# Reading a minibinder interface, one variant at a time

The target was a TipAS antibiotic-recognition domain-containing protein from Clostridia.

Target sequence: MGRILNMLYTGDLHPADCAMQDSAEYQAMCRESLKEVERFTEKLDAGMKAEFDCLMEHYLELTYLEKSETFCQGFRLGAGIMCEVFSENGREHA

Starting binder sequence: SEKVARLIAQLLENLKTKRELRAERRQAVADGDEKTAKIVEERIEEVRRVLGELSRMLVQEMDEDEIVNLIFAHPYYAGNLIVLFRIALAEKRQ

In silico complex, binder last:
């Protein structure tokens, strides 16, 4: 049984929230982003904070849809590549 | 701690629920179902309130480094966590 199939069977496969988490660059960006958003919002009044929250929610929803679609397209492309590889080998040696 | 782990699990579960509810709202709007869209919007507002409460509780238990590490560990929710924690951290400083 392949490693990926076993992970799927056991429920250990989590592609949505299992990106490369040991990236020092990504960790630094997370820290900087928290500080920059905090600094920006610190001087906003309550109404502008609410508008910022609404704007950020819409943007984050867009990125969620993009992440989901990008994953699906990458998966379909990878599967399609393997189908062509195996079909070519089969026809060539059949 | 065990308390912090439970609060984090609740935070992540509520973020997942909010994302699912926003997808339901989008579908209801696309279907012209204004009644369902309004009901789902009310559910989204309730989840938003709970997320604010959980983030306020978590900043009393976690320092900034721990918060950054949580964001780093959950790239799928990183943007949501950054926005949530900027408000809670600003309130704690008051």
């Amino acid at each position: 049984m392949g490693r990926i199939l076993n992970m799927l069977y056991t429920g250990d496969l989590h592609p949505a929230d299992c990106a490369m988490q040991d990236s020092a660059e990504y960790q630094a960006m997370c820290r900087e982003s928290l500080k920059e958003v905090e600094r920006f919002t610190e001087k906003l009044d309550a109404g502008m904070k609410a508008e910022f929250d609404c704007l950020m929610e819409h943007y984050l929803e867009l990125t969620y849809l993009e992440k989901s679609e990008t994953f699906c397209q990458g998966f379909r492309l990878g599967a399609g590549i393997m189908c062509e590889v195996f079909s070519e080998n089969g026809r060539e040696h059949a | 701690s065990e308390k912090v782990a439970r609060l984090i699990a609740q935070l992540l579960e509520n973020l997942k629920t909010k994302r699912e509810l926003r997808a339901e709202r989008r579908q209801a709007v696309a279907d012209g179902d204004e009644k369902t869209a309004k009901i789902v919007e009310e559910r989204i507002e309730e989840v938003r309130r709970v997320l604010g409460e959980l983030s306020r509780m978590l900043v009393q238990e976690m320092d900034e480094d721990e918060i950054v590490n949580l964001i780093f560990a959950h790239p799928y929710y990183a943007g949501n966590l950054i926005v949530l924690f900027r408000i809670a951290l600003a309130e704690k400083r008051q």

The structures and binding outcomes here are all model predictions, and experiments might show something different.

## 1. Proline 75 to glutamate

Changing binder proline 75 to glutamate gave a variant that ranked lower than the start. This loop proline had rested against target Tyr26, and the new complex could not be modelled reliably. A charged side chain may be a poor substitute for a nonpolar one beside that aromatic ring.

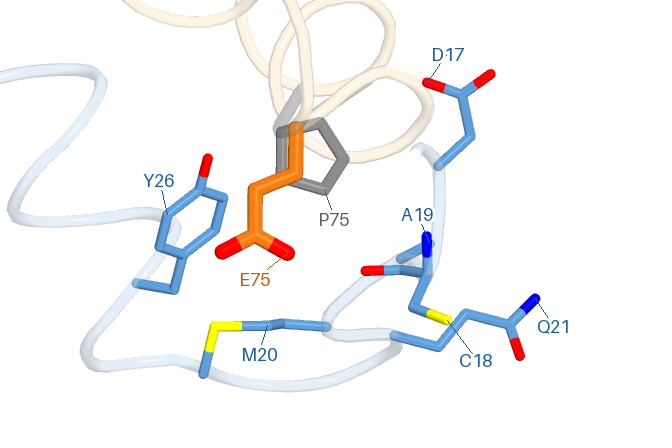
Binder proline 75 (gray) to glutamate (orange), with target residues including Met20 and Tyr26 in blue. Each close-up shows one of several predicted models, with close polar atoms joined by dashes; the description keeps to bonds found in a majority of the models.

## 2. Glutamate 64 to isoleucine

Glutamate 64 to isoleucine, in the binder's third helix, also ranked below the start. The glutamate had only grazed target Lys35, and the variant had no dependable binding pose. So slight a contact does not explain the drop.

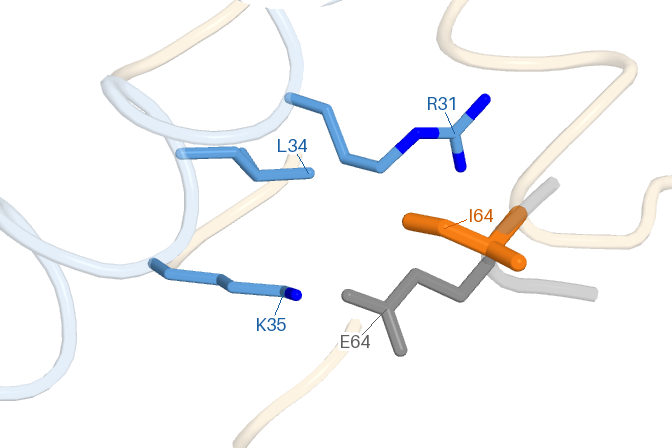
Binder glutamate 64 to isoleucine, with target Arg31, Leu34 and Lys35.

## 3. Arginine 86 to tyrosine

In the binder's fourth helix, arginine 86 to tyrosine ranked lower than the start. The arginine had lain along target Val37, Glu38 and Thr41 and formed a salt bridge with Asp53. The variant could not be placed with confidence, perhaps because a broad, rigid ring fits poorly here.

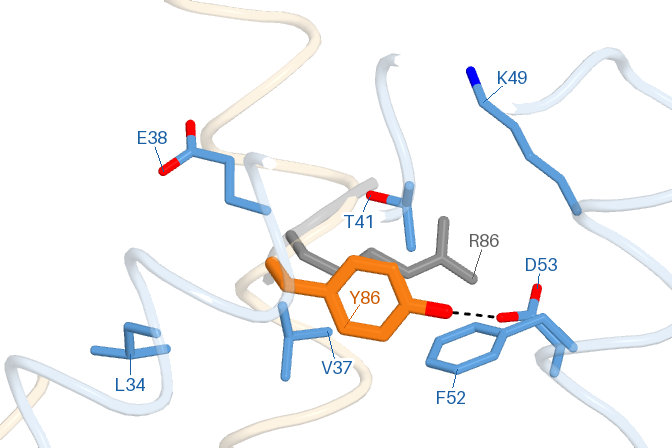
Binder arginine 86 to tyrosine, with target Val37, Glu38, Thr41 and Asp53.

## 4. Histidine 74 to asparagine

The binder loop change histidine 74 to asparagine ranked lower, leaving the start as the best design so far. The histidine had both touched and hydrogen-bonded to target Asp17. Asparagine can also form hydrogen bonds, but its shape may suit this loop less well. No reliable pose was available to check that idea.

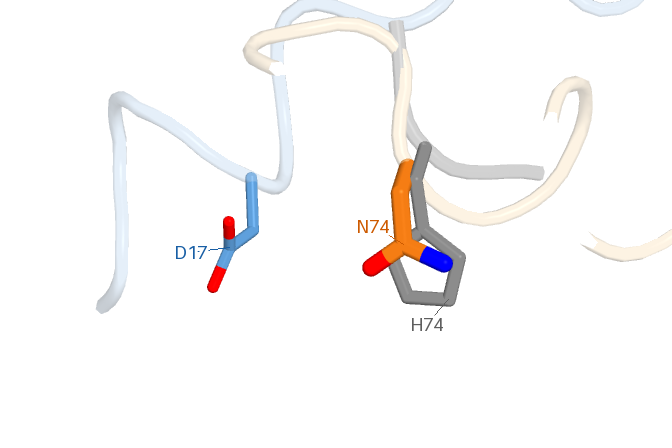
Binder histidine 74 to asparagine, with target Asp17.

## 5. Arginine 22 to glutamine

Arginine 22 to glutamine, in the binder's first helix, ranked higher than the start and was carried forward. The arginine had formed salt bridges with target Glu57 and Glu61, whereas glutamine hydrogen-bonded to the former and leaned on the latter.

Binder Arg25 picked up a salt bridge to target Glu61, and binder Arg86 gained a hydrogen bond to target Thr41. With several positive binder residues already facing this acidic patch, a neutral one may have eased the crowding of like charges.

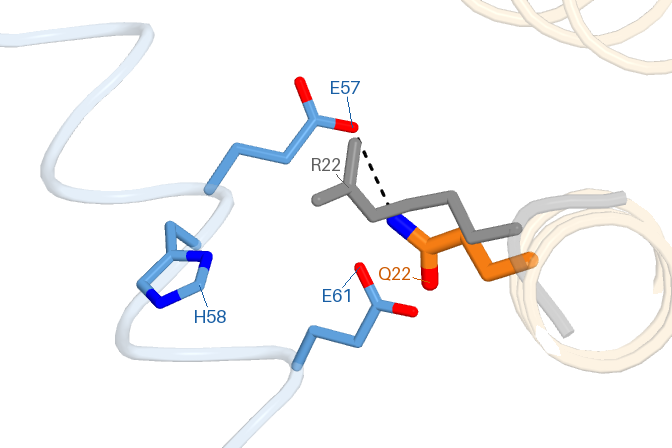
Binder arginine 22 to glutamine, with target Glu57, His58 and Glu61.

## 6. Phenylalanine 72 to valine and tyrosine 76 to asparagine

Together, phenylalanine 72 to valine and tyrosine 76 to asparagine ranked higher than the best design so far, and both were kept. On the binder's third helix, valine retained the contacts with target Tyr26 and Gln27 but traded Met20 and Ser23 for Gln21 and Cys30. In the loop, asparagine still touched target Ala16, left Asp17, and made a backbone hydrogen bond to Lys67 instead.

There were apparent costs. Binder His74 lost target Asp17, binder Gln22 lost its hydrogen bond, and binder Arg19 came near the like charge of target Lys67. Smaller side chains may have let this region settle better, but neither change can be credited alone.

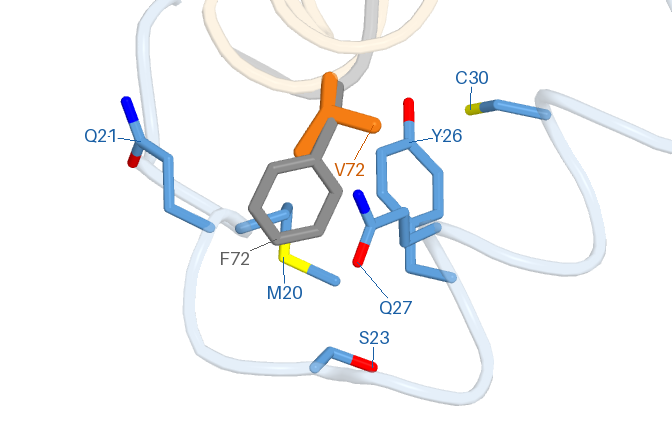
Binder phenylalanine 72 to valine, with target Gln21, Tyr26, Gln27 and Cys30.

## 7. Arginine 93 to phenylalanine

Near the end of the binder's fourth helix, arginine 93 to phenylalanine ranked about level with the best design so far and was set aside. A salt bridge to target Glu38 disappeared, and the ring found no lasting partner. That bridge therefore seemed to add little, as is common for charge pairs exposed to water.

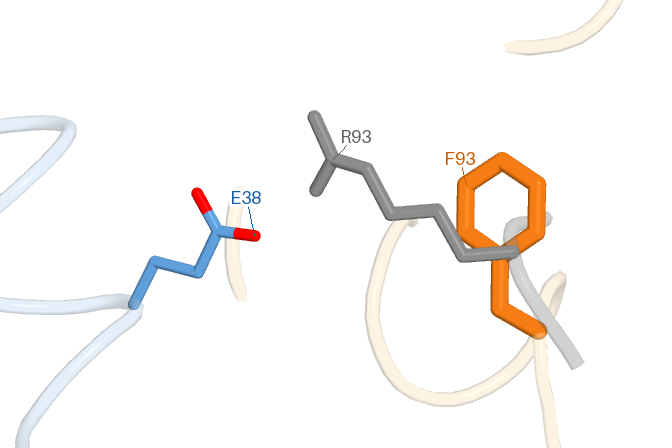
Binder arginine 93 to phenylalanine, with target Glu38.

## 8. Arginine 86 to alanine

Changing binder arginine 86 to alanine produced a higher-ranking variant, which became the best design so far. Alanine stayed against target Val37 and Glu38 while giving up Thr41, Phe52 and the salt bridge to Asp53.

Elsewhere, binder Lys18 settled against target Glu57 and binder Arg48 against target Cys54, while contact with target Leu34 passed from binder Ile82 to Ile71. Alanine is small and favors helices, so it may have let the fourth helix sit more comfortably, outweighing the lost charge pair.

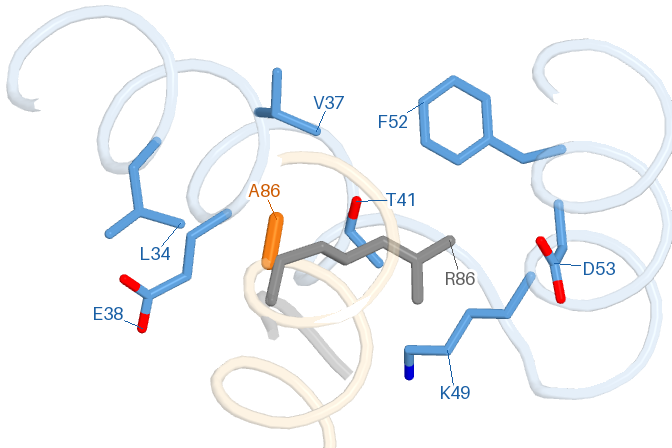
Binder arginine 86 to alanine, with target Val37, Glu38, Phe52 and Asp53.

## 9. Isoleucine 44 to tyrosine and arginine 93 to asparagine

Pairing isoleucine 44 to tyrosine with arginine 93 to asparagine left the ranking essentially unchanged, so neither was kept. In the binder's second helix, tyrosine turned a glancing contact with target Glu57 into a hydrogen bond. Asparagine replaced a salt bridge to target Glu42 with hydrogen bonds to Glu38 and Glu42. New polar bonds can bring little net gain, since the same groups must give up bonds to water.

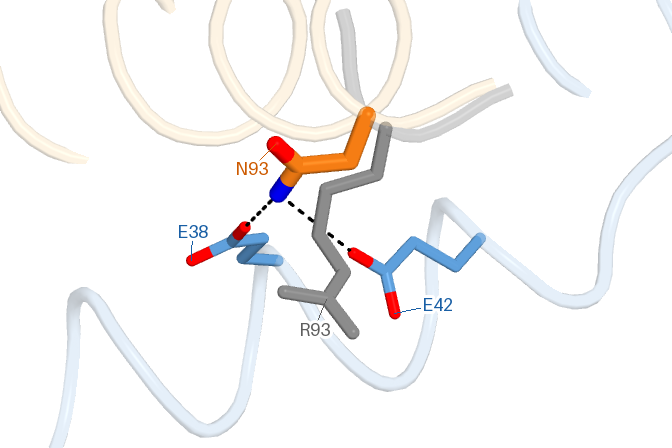
Binder arginine 93 to asparagine, with target Glu38 and Glu42.

## 10. Valine 68 to isoleucine

Valine 68 to isoleucine, in the binder's third helix, roughly tied with the best design so far and was not adopted. Valine had touched target Arg31, and the larger isoleucine also reached Gln27 and Leu34. There appeared to be room for the extra carbon, but little reward for filling it.

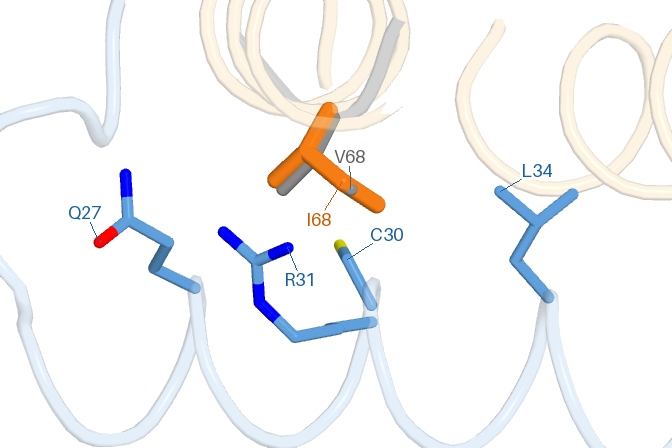
Binder valine 68 to isoleucine, with target Gln27, Arg31 and Leu34.

## 11. Arginine 19 to leucine and alanine 86 to tyrosine

The variant combining arginine 19 to leucine and alanine 86 to tyrosine ranked far lower than the best design so far and was dropped. On the binder's first helix, leucine lay against target Tyr64, as arginine had. Tyrosine kept target Val37, lost Glu38, reached Thr41 and Phe52, and hydrogen-bonded to Asp53.

Meanwhile, binder Lys18, Arg26 and Arg48 lost their packing against target Glu57, Leu65 and Cys54, respectively. The bulky ring may have shifted the binder, which would fit variant 3, although the leucine could share the blame.

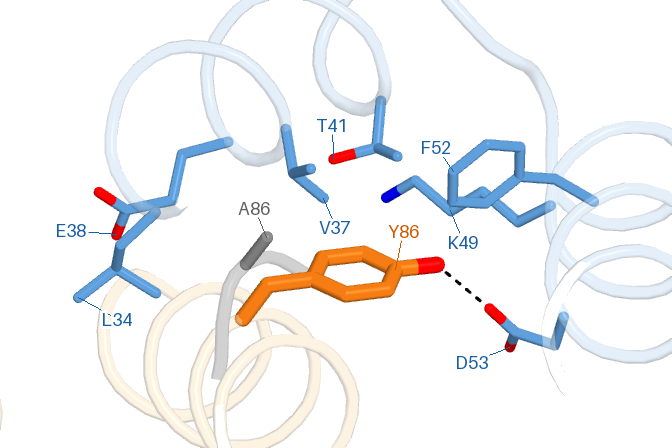
Binder alanine 86 to tyrosine, with target Val37, Thr41, Phe52 and Asp53.

## 12. Isoleucine 71 to leucine

The ranking hardly moved with isoleucine 71 to leucine in the binder's third helix, so isoleucine stayed. Leucine held on to target Cys30 but lost Leu34, while binder Val72 gained a backbone hydrogen bond with target Met20. Either nonpolar shape seemed acceptable here.

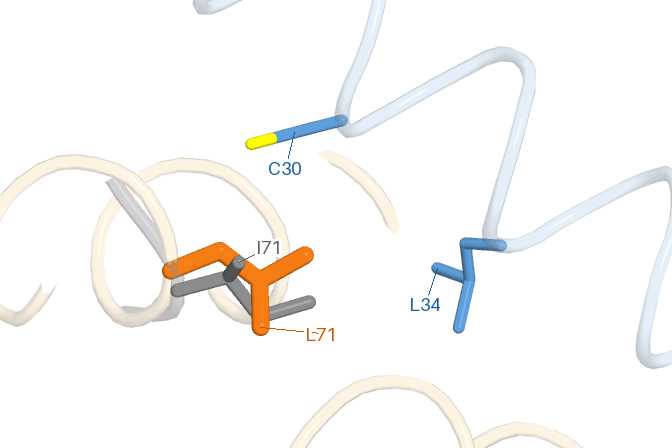
Binder isoleucine 71 to leucine, with target Cys30 and Leu34.

## 13. Glutamine 94 to aspartate

At the binder's C-terminus, glutamine 94 to aspartate ranked on a par with the best design so far and was not retained. Glutamine had hydrogen-bonded to target Lys49 and the backbone of Glu42, whereas aspartate formed a salt bridge with that lysine. At a chain end, which is often mobile, this may have been an even trade.

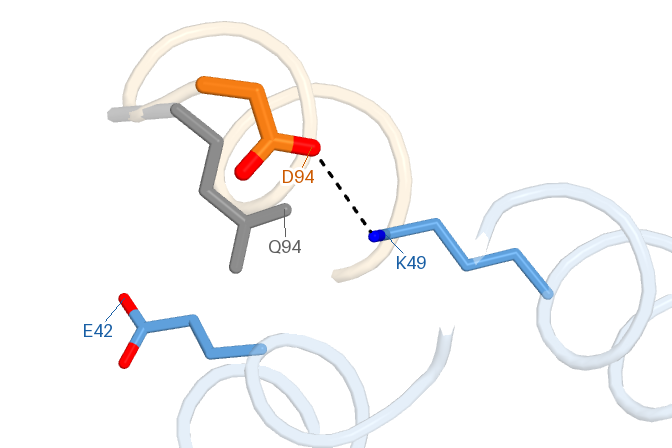
Binder glutamine 94 to aspartate, with target Glu42 and Lys49.

## 14. Isoleucine 87 to valine

Shortening binder isoleucine 87 to valine made no real difference to the ranking, and the best design so far stood. From the fourth helix, isoleucine had nestled against target Thr41, Phe52 and Asp53, while valine only brushed Thr41 and Asp53. That packing was apparently dispensable, or offset by shifts such as binder Ile67 meeting target Leu34.

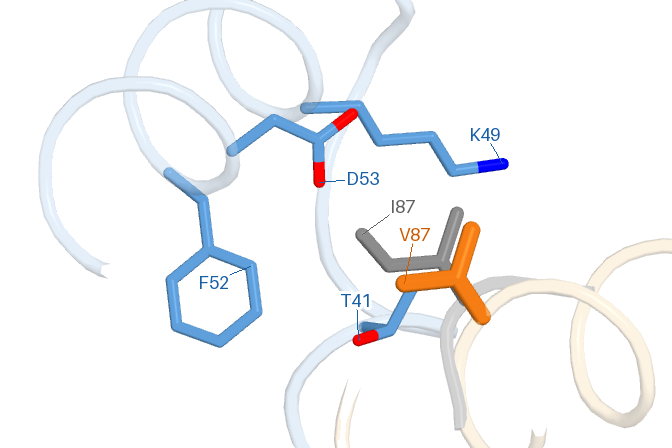
Binder isoleucine 87 to valine, with target Thr41, Phe52 and Asp53.

## 15. Glutamine 22 to tyrosine and arginine 25 to tyrosine

Glutamine 22 to tyrosine and arginine 25 to tyrosine, both in the binder's first helix, together ranked about even with the best design so far and were left behind. Binder Tyr22 kept the contact with target Glu61 and added packing and a hydrogen bond at Glu57. Binder Tyr25 lost the salt bridge to target Glu61 and had no consistent partner. The gain and loss may have cancelled, though neither change was tested separately.

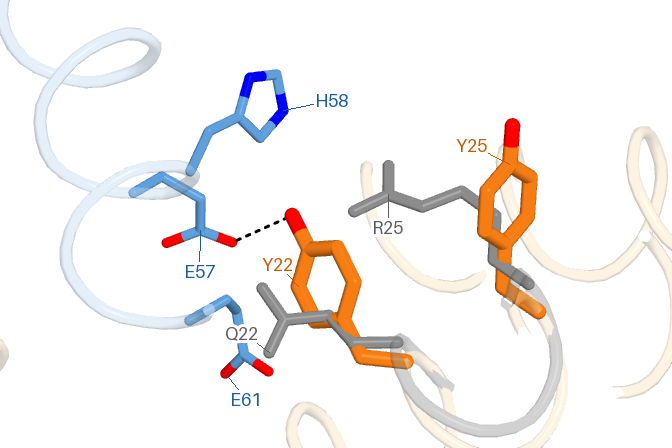
Binder glutamine 22 and arginine 25 each changed to tyrosine, with target Glu57, His58 and Glu61.

## 16. Arginine 93 to lysine

With binder arginine 93 changed to lysine, the variant ranked much like the best design so far and did not replace it. Lysine preserved the salt bridge to target Glu42 and added another to Glu38. Alongside the phenylalanine and asparagine results, this suggested a position with little influence on predicted binding.

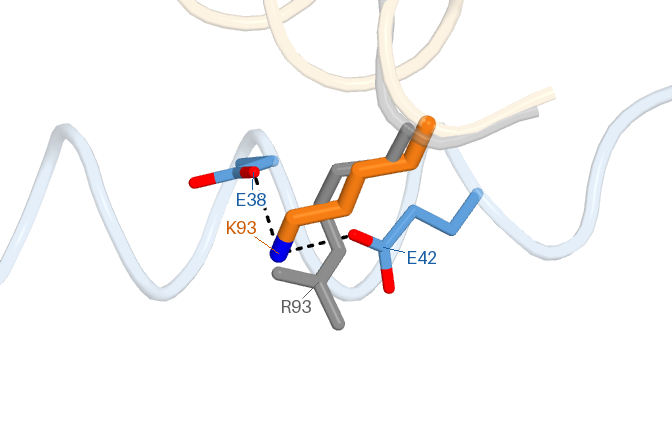
Binder arginine 93 to lysine, with target Glu38 and Glu42.

## 17. Proline 75 to isoleucine and isoleucine 87 to threonine

Proline 75 to isoleucine plus isoleucine 87 to threonine ranked neither clearly higher nor lower, so the best design so far remained. In the binder's loop, proline had touched target Met20. Isoleucine also reached target Cys18, Ala19 and Tyr26, with a backbone hydrogen bond to the cysteine.

Threonine, like valine before it, lost target Phe52 and only skimmed Thr41 and Asp53. The loop may accept a nonpolar replacement more readily than glutamate, though the surrounding design had changed since variant 1.

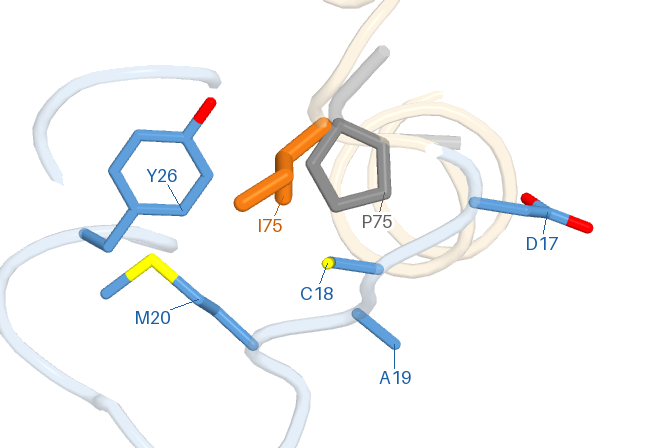
Binder proline 75 to isoleucine, with target Cys18, Ala19, Met20 and Tyr26.

## The best design overall

Variant 8 finished as the best design, ranking far higher than the start with a confidently predicted interface. It carried arginine 22 to glutamine, phenylalanine 72 to valine, tyrosine 76 to asparagine and arginine 86 to alanine.

Final binder sequence: SEKVARLIAQLLENLKTKRELQAERRQAVADGDEKTAKIVEERIEEVRRVLGELSRMLVQEMDEDEIVNLIVAHPNYAGNLIVLFAIALAEKRQ

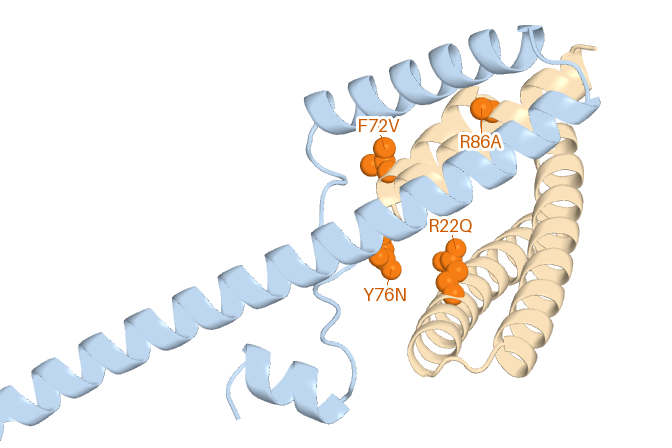
The final complex, with the target in pale blue, the binder in pale orange and side chains that differ from the start as orange spheres.

## What this target wants from a binder

The predictions favored compact, mostly nonpolar side chains along the target helix running from Tyr26 to Glu42. Binder Val68, Ile71, Val72, Ile82, Ala86 and Leu89 lined this surface. The clearest preference was for a small residue at binder position 86, where alanine ranked above arginine and both tyrosine variants ranked lower. Smaller residues at binder positions 72 and 76 were favored as a pair.

Around target Glu57 and Glu61, the favored arrangement combined positive binder residues (Lys18, Arg25, Arg26 and Arg48) with a neutral, polar one at position 22. Binder positions 87, 93 and 94 tolerated the replacements tried, and similar nonpolar residues were interchangeable at 68 and 71.

The predictions argued against bulk at binder position 86 and, at least in the starting design, against glutamate at 75, asparagine at 74 and isoleucine at 64, whose glutamate paired with target Arg31 in the final model. Overall, they appeared to reward a comfortable fit more than additional salt bridges or hydrogen bonds.